# Nanobody edits against a KTSC domain

How can a nanobody cover exposed nonpolar side chains while accommodating the charged and polar groups beside them? That is the problem posed by this site on a KTSC domain-containing protein from Modestobacter, where helix, strand and loop residues form a chemically mixed surface.

Target sequence: MRRAHVQSSSVRSVGYDLDSQVLQLEFVDGGVYDYLDVPPEEALAMLESASIGRYVNTSIKPRFRCRPVRRAA

Starting nanobody: EVQLVESGGGLVQPGGSLRLSCAASGFTGRPFLMGWFRQAPGQEREFVALIPTRSGRTDYSDSARGRFTISRDNAKNTVYLQMNSLKPEDTGVYFCAAMGIAGGPDPYLEVYWGQGTQVTVSS

Predicted complex (target, then binder):
């Protein structure tokens, strides 16, 4: 999945696939996770939020299942 | 500088149609996603439709599905929203949104919004 950098102290890069509704987050500590069944309006709300890291912790992590991604470039 | 320029709003009777347009400029390449949100007075901004710039699959809110059609012209970096069978509850300001990377040296993904175009459905 293609990711792009975001301005955040905790999230390094973000990807989103509309067809699969997978939100992929790379954290600054190196962890990469797929969040499943994330509606596109949630991905947009996250990117628009005042703090992407806070939005992830309060609105994404509690509501959507996640899976670690194998290390890939 | 990123610009999203909306047009096509107006006053229409119930059952009528409108076609909104949003021309995007100032991005590095094409945006990842473009689409439409709307906001009625005193309400939160509401998802209407989204289209990716690389595939043809689209997504619609339940209220838009079957009545509205989103489309794009990648050569003009423009998206359209054809709104049919309009109802008074469709009244609001329609905002174009784009998720993409602005031109220039900064490689950050952000969401950009247009100024909005008013749609009023009233008898």
């Amino acid at each position: 999945m293609r990711r792009a950098h975001v301005q955040s102290s905790s999230v390094r890069s973000v990807g989103y696939d509309l067809d699969s509704q997978v939100l992929q987050l790379e954290f600054v500590d190196g962890g990469v996770y797929d969040y499943l069944d994330v509606p596109p309006e949630e991905a947009l709300a996250m990117l628009e939020s005042a703090s992407i890291g806070r939005y992830v912790n309060t609105s994404i992590k509690p509501r959507f299942r996640c899976r670690p991604v194998r290390r890939a470039a | 500088e990123v610009q999203l320029v909306e047009s096509g709003g107006g006053l229409v009777q119930p059952g009528g149609s409108l076609r909104l347009s949003c021309a995007a400029s100032g991005f590095t390449g094409r945006p990842f996603l473009m689409g439409w949100f709307r906001q009625a007075p005193g309400q939160e901004r509401e998802f209407v439709a989204l289209i990716p710039t690389r595939s043809g699959r689209t997504d619609y809110s339940d209220s838009a599905r079957g009545r509205f059609t989103i489309s794009r012209d990648n050569a003009k970096n423009t998206v359209y929203l054809q709104m049919n069978s309009l109802k008074p509850e469709d009244t609001g300001v329609y905002f174009c949104a784009a998720m993409g990377i602005a031109g220039g040296p900064d490689p950050y993904l952000e969401v950009y919004w247009g100024q909005g175009t008013q749609v009023t459905v009233s008898s």

All structures and binding outcomes here come from computation, and none has been measured. Residues are numbered sequentially along each chain, not by an antibody scheme. Each round edits the template, meaning the best nanobody so far.

## Round 1: R57D

The starting template cannot be placed reliably on the target, so its contacts are unknown. What does reversing the charge of R57 in CDR2 do?

Result: Predicted binding is weaker. The placement remains uncertain, so contacts cannot explain why.

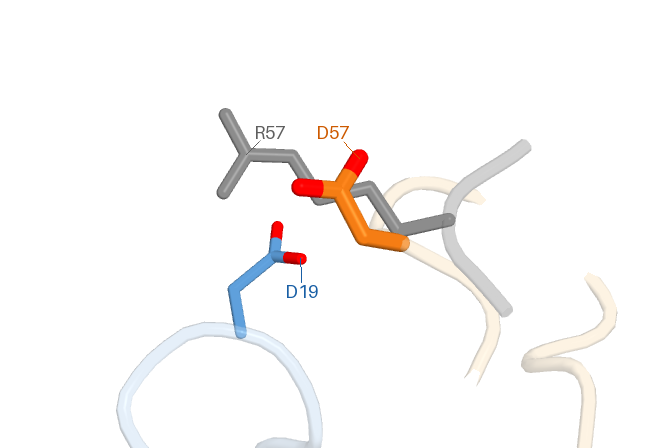
R57D beside target D19, with the old side chain gray, the new one orange and the target blue. These views use one predicted model apiece and draw its polar contacts as dashes; a bond that most other predictions lack is treated as absent in the text.

## Round 2: L33K

L33 in CDR1 has no known partner yet. How does a charged lysine compare?

Result: The variant underperforms in silico. No dependable structure emerges, though lysine may be costly to bury.

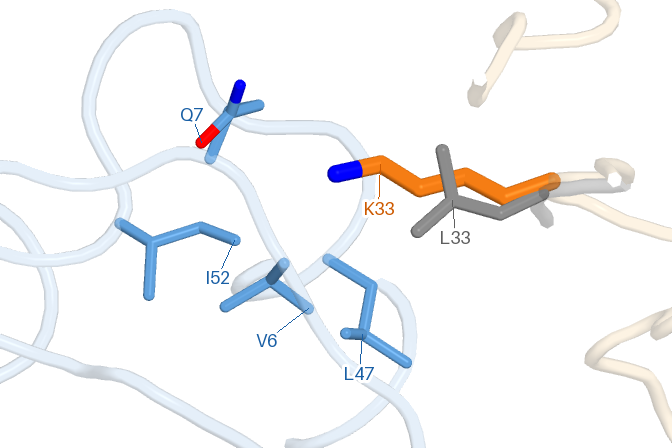
L33K with target V6, Q7, L47 and I52, the old binder overlaid on the new pose.

## Round 3: L109I

The contacts of L109 in CDR3 are also unresolved. What if its side-chain branch moves closer to the backbone?

Result: This is a predicted loss, with no trustworthy contacts. Both residues are nonpolar, so shape may matter.

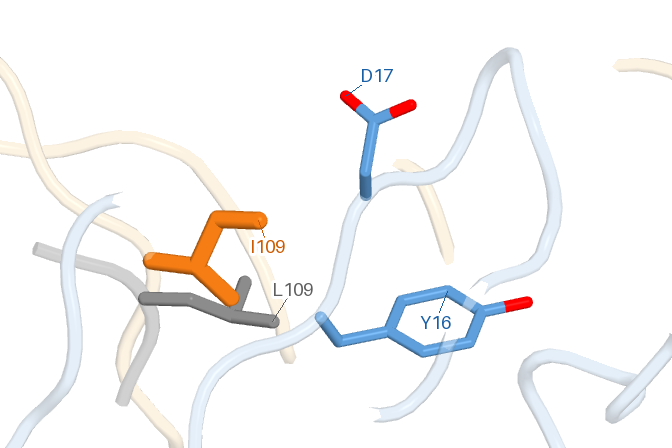
L109I with target Y16 and D17, the old binder overlaid on the new pose.

## Round 4: R57Y

With the partners of R57 still unknown, how does an aromatic ring fare at this CDR2 position?

Result: By the model, the variant is less likely to bind. Its position on the target is too uncertain to suggest a cause.

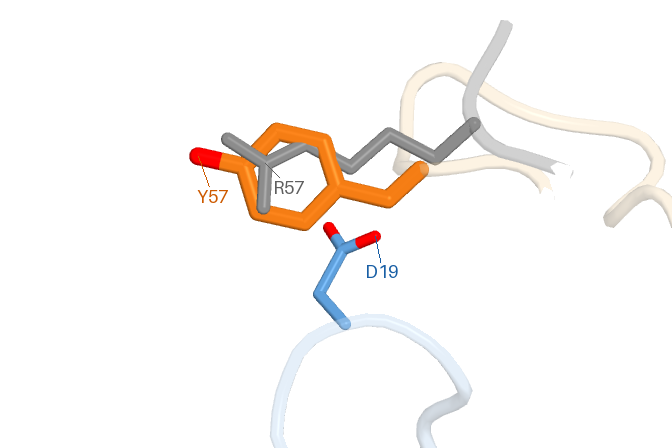
R57Y beside target D19.

## Round 5: Y108P

Y108 in CDR3 has no established contacts. What happens when proline removes its aromatic ring and restricts the backbone?

Result: Predicted binding is about the same, and the complex stays unresolved. The starting design remains the template.

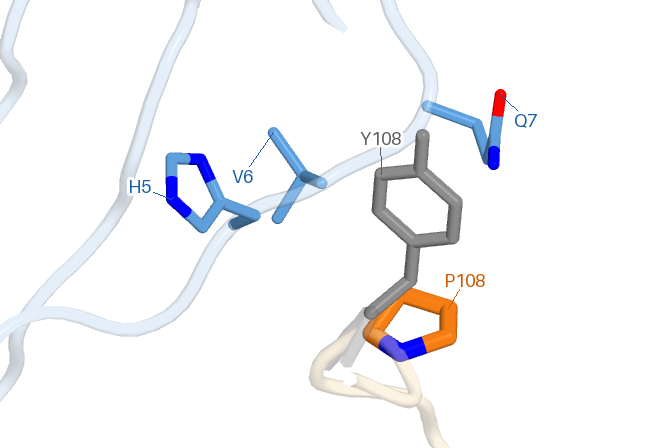
Y108P with target H5, V6 and Q7.

## Round 6: P52D

P52 in CDR2 likewise lacks assigned partners. What follows from exchanging its rigid ring for a small acid?

Result: Predicted binding is far stronger, and P52D enters the template. The nanobody now has a well-defined placement, with D52 against target L18. Nearby target D17 shares its charge, so attraction to that patch is an unlikely explanation. A polar, less constrained residue may instead suit the loop's shape.

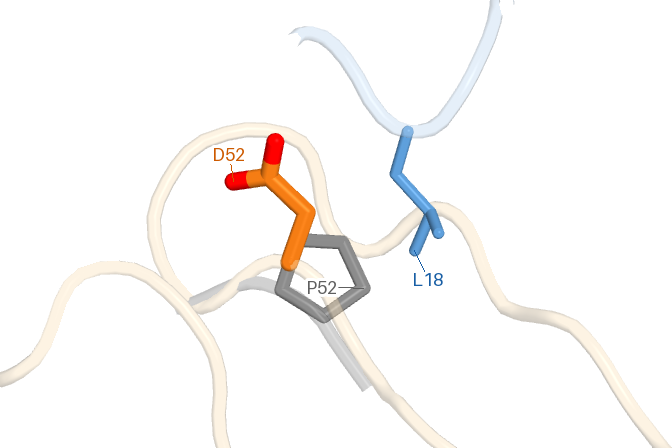
P52D beside target L18.

## Round 7: V111Y

V111 in CDR3 rests on target helix residues L44 and L47. How does a larger side chain fare?

Result: The edit is predicted to be severely damaging, and the placement becomes uncertain. Tyrosine is probably too bulky for the space beside these leucines.

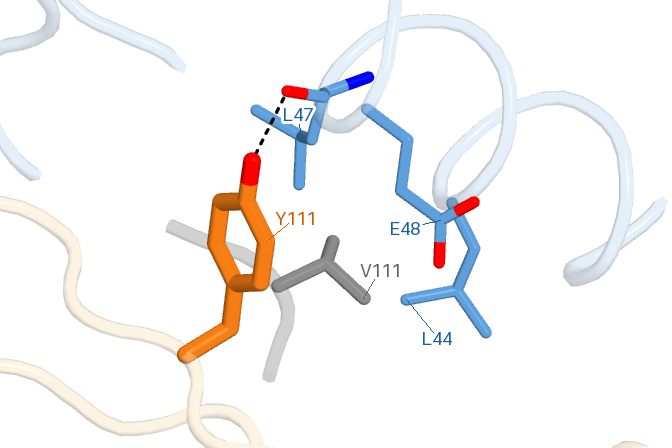
V111Y with target L44, L47 and E48.

## Round 8: L109H

L109 in CDR3 touches target A4, V14 and L47, and its backbone hydrogen-bonds to that of target H5. What does histidine do here?

Result: Predicted binding is far weaker, with no reliable arrangement of the complex. A polar ring likely suits this nonpolar patch poorly. Together with L109I, this suggests that leucine's shape and hydrophobicity both count.

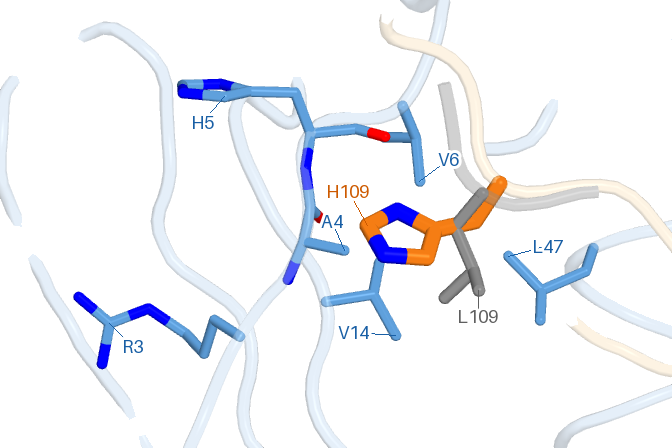
L109H overlaid on the template's pose, with target A4, H5, V14 and L47 among the residues shown.

## Round 9: D52L

D52 in CDR2 contacts target L18 and lies near the like-charged target D17. What if it becomes nonpolar?

Result: The variant underperforms by a wide margin in silico and loses its defined placement. Merely removing proline therefore seems insufficient to explain round 6. Aspartate's size or polarity may matter, though the contacts do not show how.

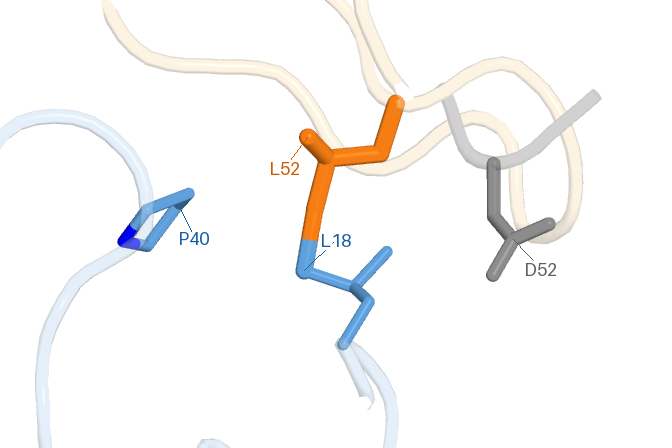
D52L with target L18 and P40.

## Round 10: L50N

L50 in CDR2 lies against target P40 and L44. How does an amide of similar size compare?

Result: The predicted loss is large, and no new contacts can be assigned. Asparagine probably gives up water here without finding replacement hydrogen bonds.

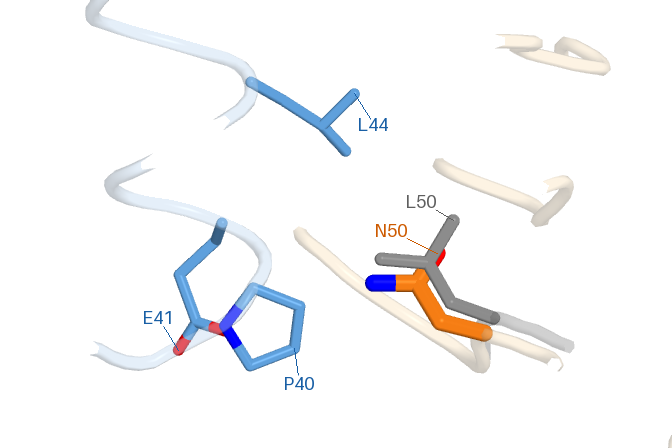
L50N with target P40, E41 and L44.

## Round 11: F32V

F32 in CDR1 covers target A4. What happens with a smaller nonpolar residue?

Result: The model finds binding much less likely and cannot settle on a placement. Valine may be too short to reach the target or support the loop.

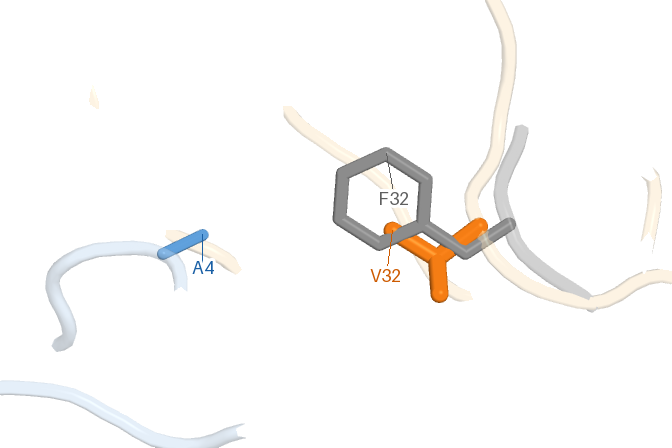
F32V beside target A4.

## Round 12: L50F

Back in CDR2, L50 meets target P40 and L44. What does a larger hydrophobic group change?

Result: The edit is predicted to be tolerated, with no clear advantage, so L50 stays. F50 keeps both partners and adds target L18 and E41, while binder M99 reaches target A43. Given L50N, nonpolar character seems more important here than extra contact.

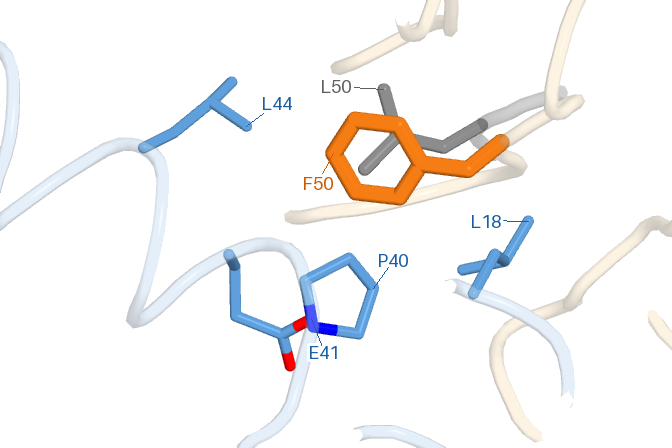
L50F with target L18, P40, E41 and L44.

## Round 13: R57A

In the current template, R57 in CDR2 lies against target D19 and forms a salt bridge with it. What if it is trimmed to alanine?

Result: The variant outperforms the template in silico and replaces it. A57 still touches target D19 without the salt bridge, and binder L50 and M99 lose contact with target L44. These changes do not explain the gain. Aspartate and tyrosine were predicted losses on the starting design, so a small, neutral residue may simply be easiest to accommodate.

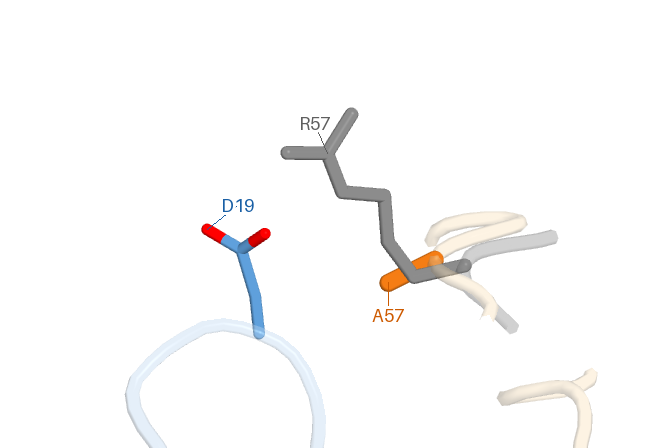
R57A beside target D19.

## Round 14: I101Y

I101 in CDR3 sits against target A4. How does tyrosine fare in its place?

Result: Predicted binding weakens sharply, leaving no dependable complex. The larger ring may crowd the target or disturb CDR3.

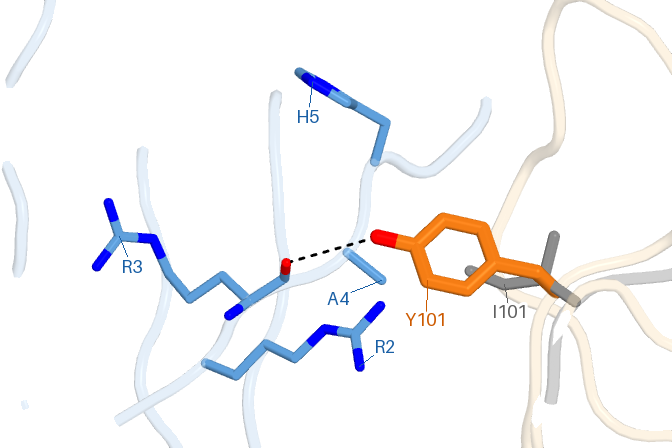
I101Y with target R2, R3, A4 and H5.

## Round 15: V111F

V111 in CDR3 now contacts target L44, L47 and E48. What does an aromatic ring without a hydroxyl do?

Result: It brings a large predicted loss. F111 keeps target L44 and E48 but loses L47. Binder L50 and M99 regain target L44, binder L109 gains target V6, and binder L33 leaves target Y16. Since both aromatic edits fare badly, bulk is the likely problem.

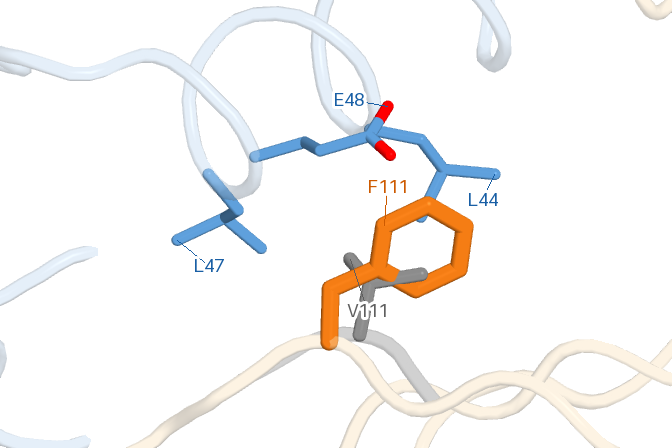
V111F with target L44, L47 and E48.

## Round 16: Y108I

Y108 in CDR3 lies along target H5, V6 and Q7. Does swapping its ring for a branched chain matter?

Result: Predicted binding hardly changes, and Y108 stays. I108 retains target H5 and V6 but not Q7. As Y108P also made little difference on the starting design, the aromatic ring appears dispensable.

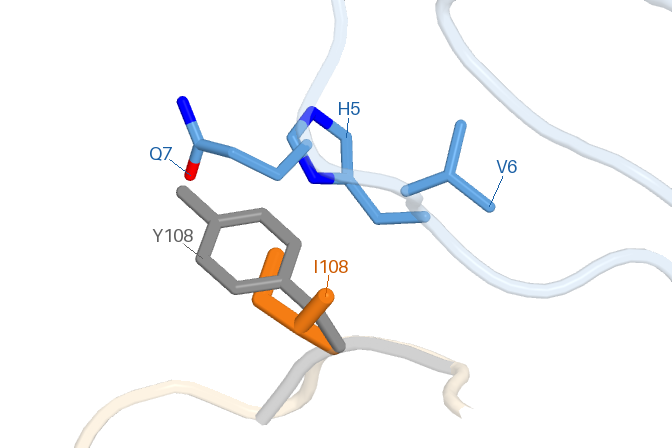
Y108I with target H5, V6 and Q7.

## Round 17: P107T

P107 in CDR3 only grazes target H5. What does a more flexible, polar residue do?

Result: The two designs perform alike in silico, so P107 stays. T107 also just brushes target H5, suggesting a peripheral role.

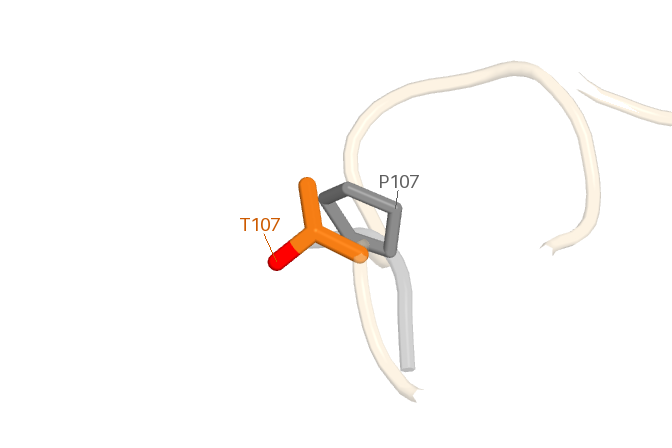
P107T, with no target residue near enough to be drawn.

## Round 18: E110R

E110 in CDR3 makes no consistent contact with the target. What comes of a longer side chain with the opposite charge?

Result: The edit is predicted to be advantageous and joins the template. R110 hydrogen-bonds to target Q7, while binder L33, D52 and L109 lose their contacts with target Y16, L18 and V14, respectively. Arginine's reach and hydrogen-bond donors plausibly account for the gain.

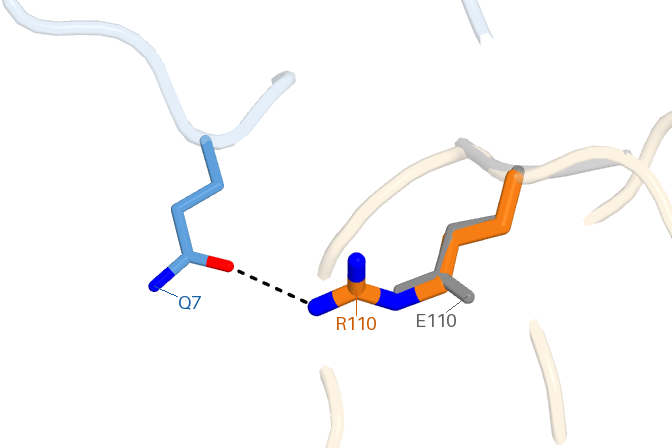
E110R beside target Q7.

## The overall best: P52D+R57A+E110R

This design far outperforms the start in silico, and its interface is modelled with confidence.

Final nanobody: EVQLVESGGGLVQPGGSLRLSCAASGFTGRPFLMGWFRQAPGQEREFVALIDTRSGATDYSDSARGRFTISRDNAKNTVYLQMNSLKPEDTGVYFCAAMGIAGGPDPYLRVYWGQGTQVTVSS

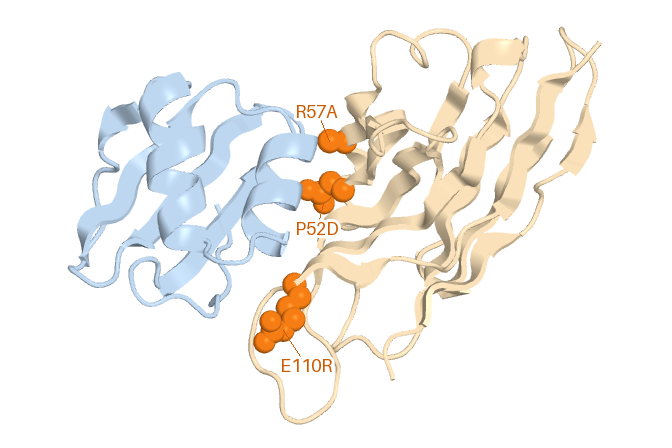
The whole complex, with the target pale blue, the binder pale orange and the side chains of P52D+R57A+E110R as orange spheres.

## What this target wants from a binder

The predictions favor a closely fitted nonpolar core. In CDR3, leucine at 109 meets target A4 and L47 and pairs its backbone with target H5, while compact valine at 111 fits against target L44, L47 and E48. Binder position 50 takes leucine or phenylalanine over target L18 and P40, and phenylalanine at 32 covers target R2 and A4. Framework residues F37, F47 and W113 also contact the target helix, although no edit tests them.

Around that core, the model prefers aspartate at binder position 52, alanine at 57 and arginine at 110, within reach of target Q7. Binder positions 107 and 108 tolerate the alternatives tried.

The predictions argue against aromatic bulk at binder position 111, tyrosine at 101, polar replacements at 50 or 109, a shortened side chain at 32, and proline or leucine at 52. With less structural support, they also disfavor lysine at 33, isoleucine at 109, and aspartate or tyrosine at 57.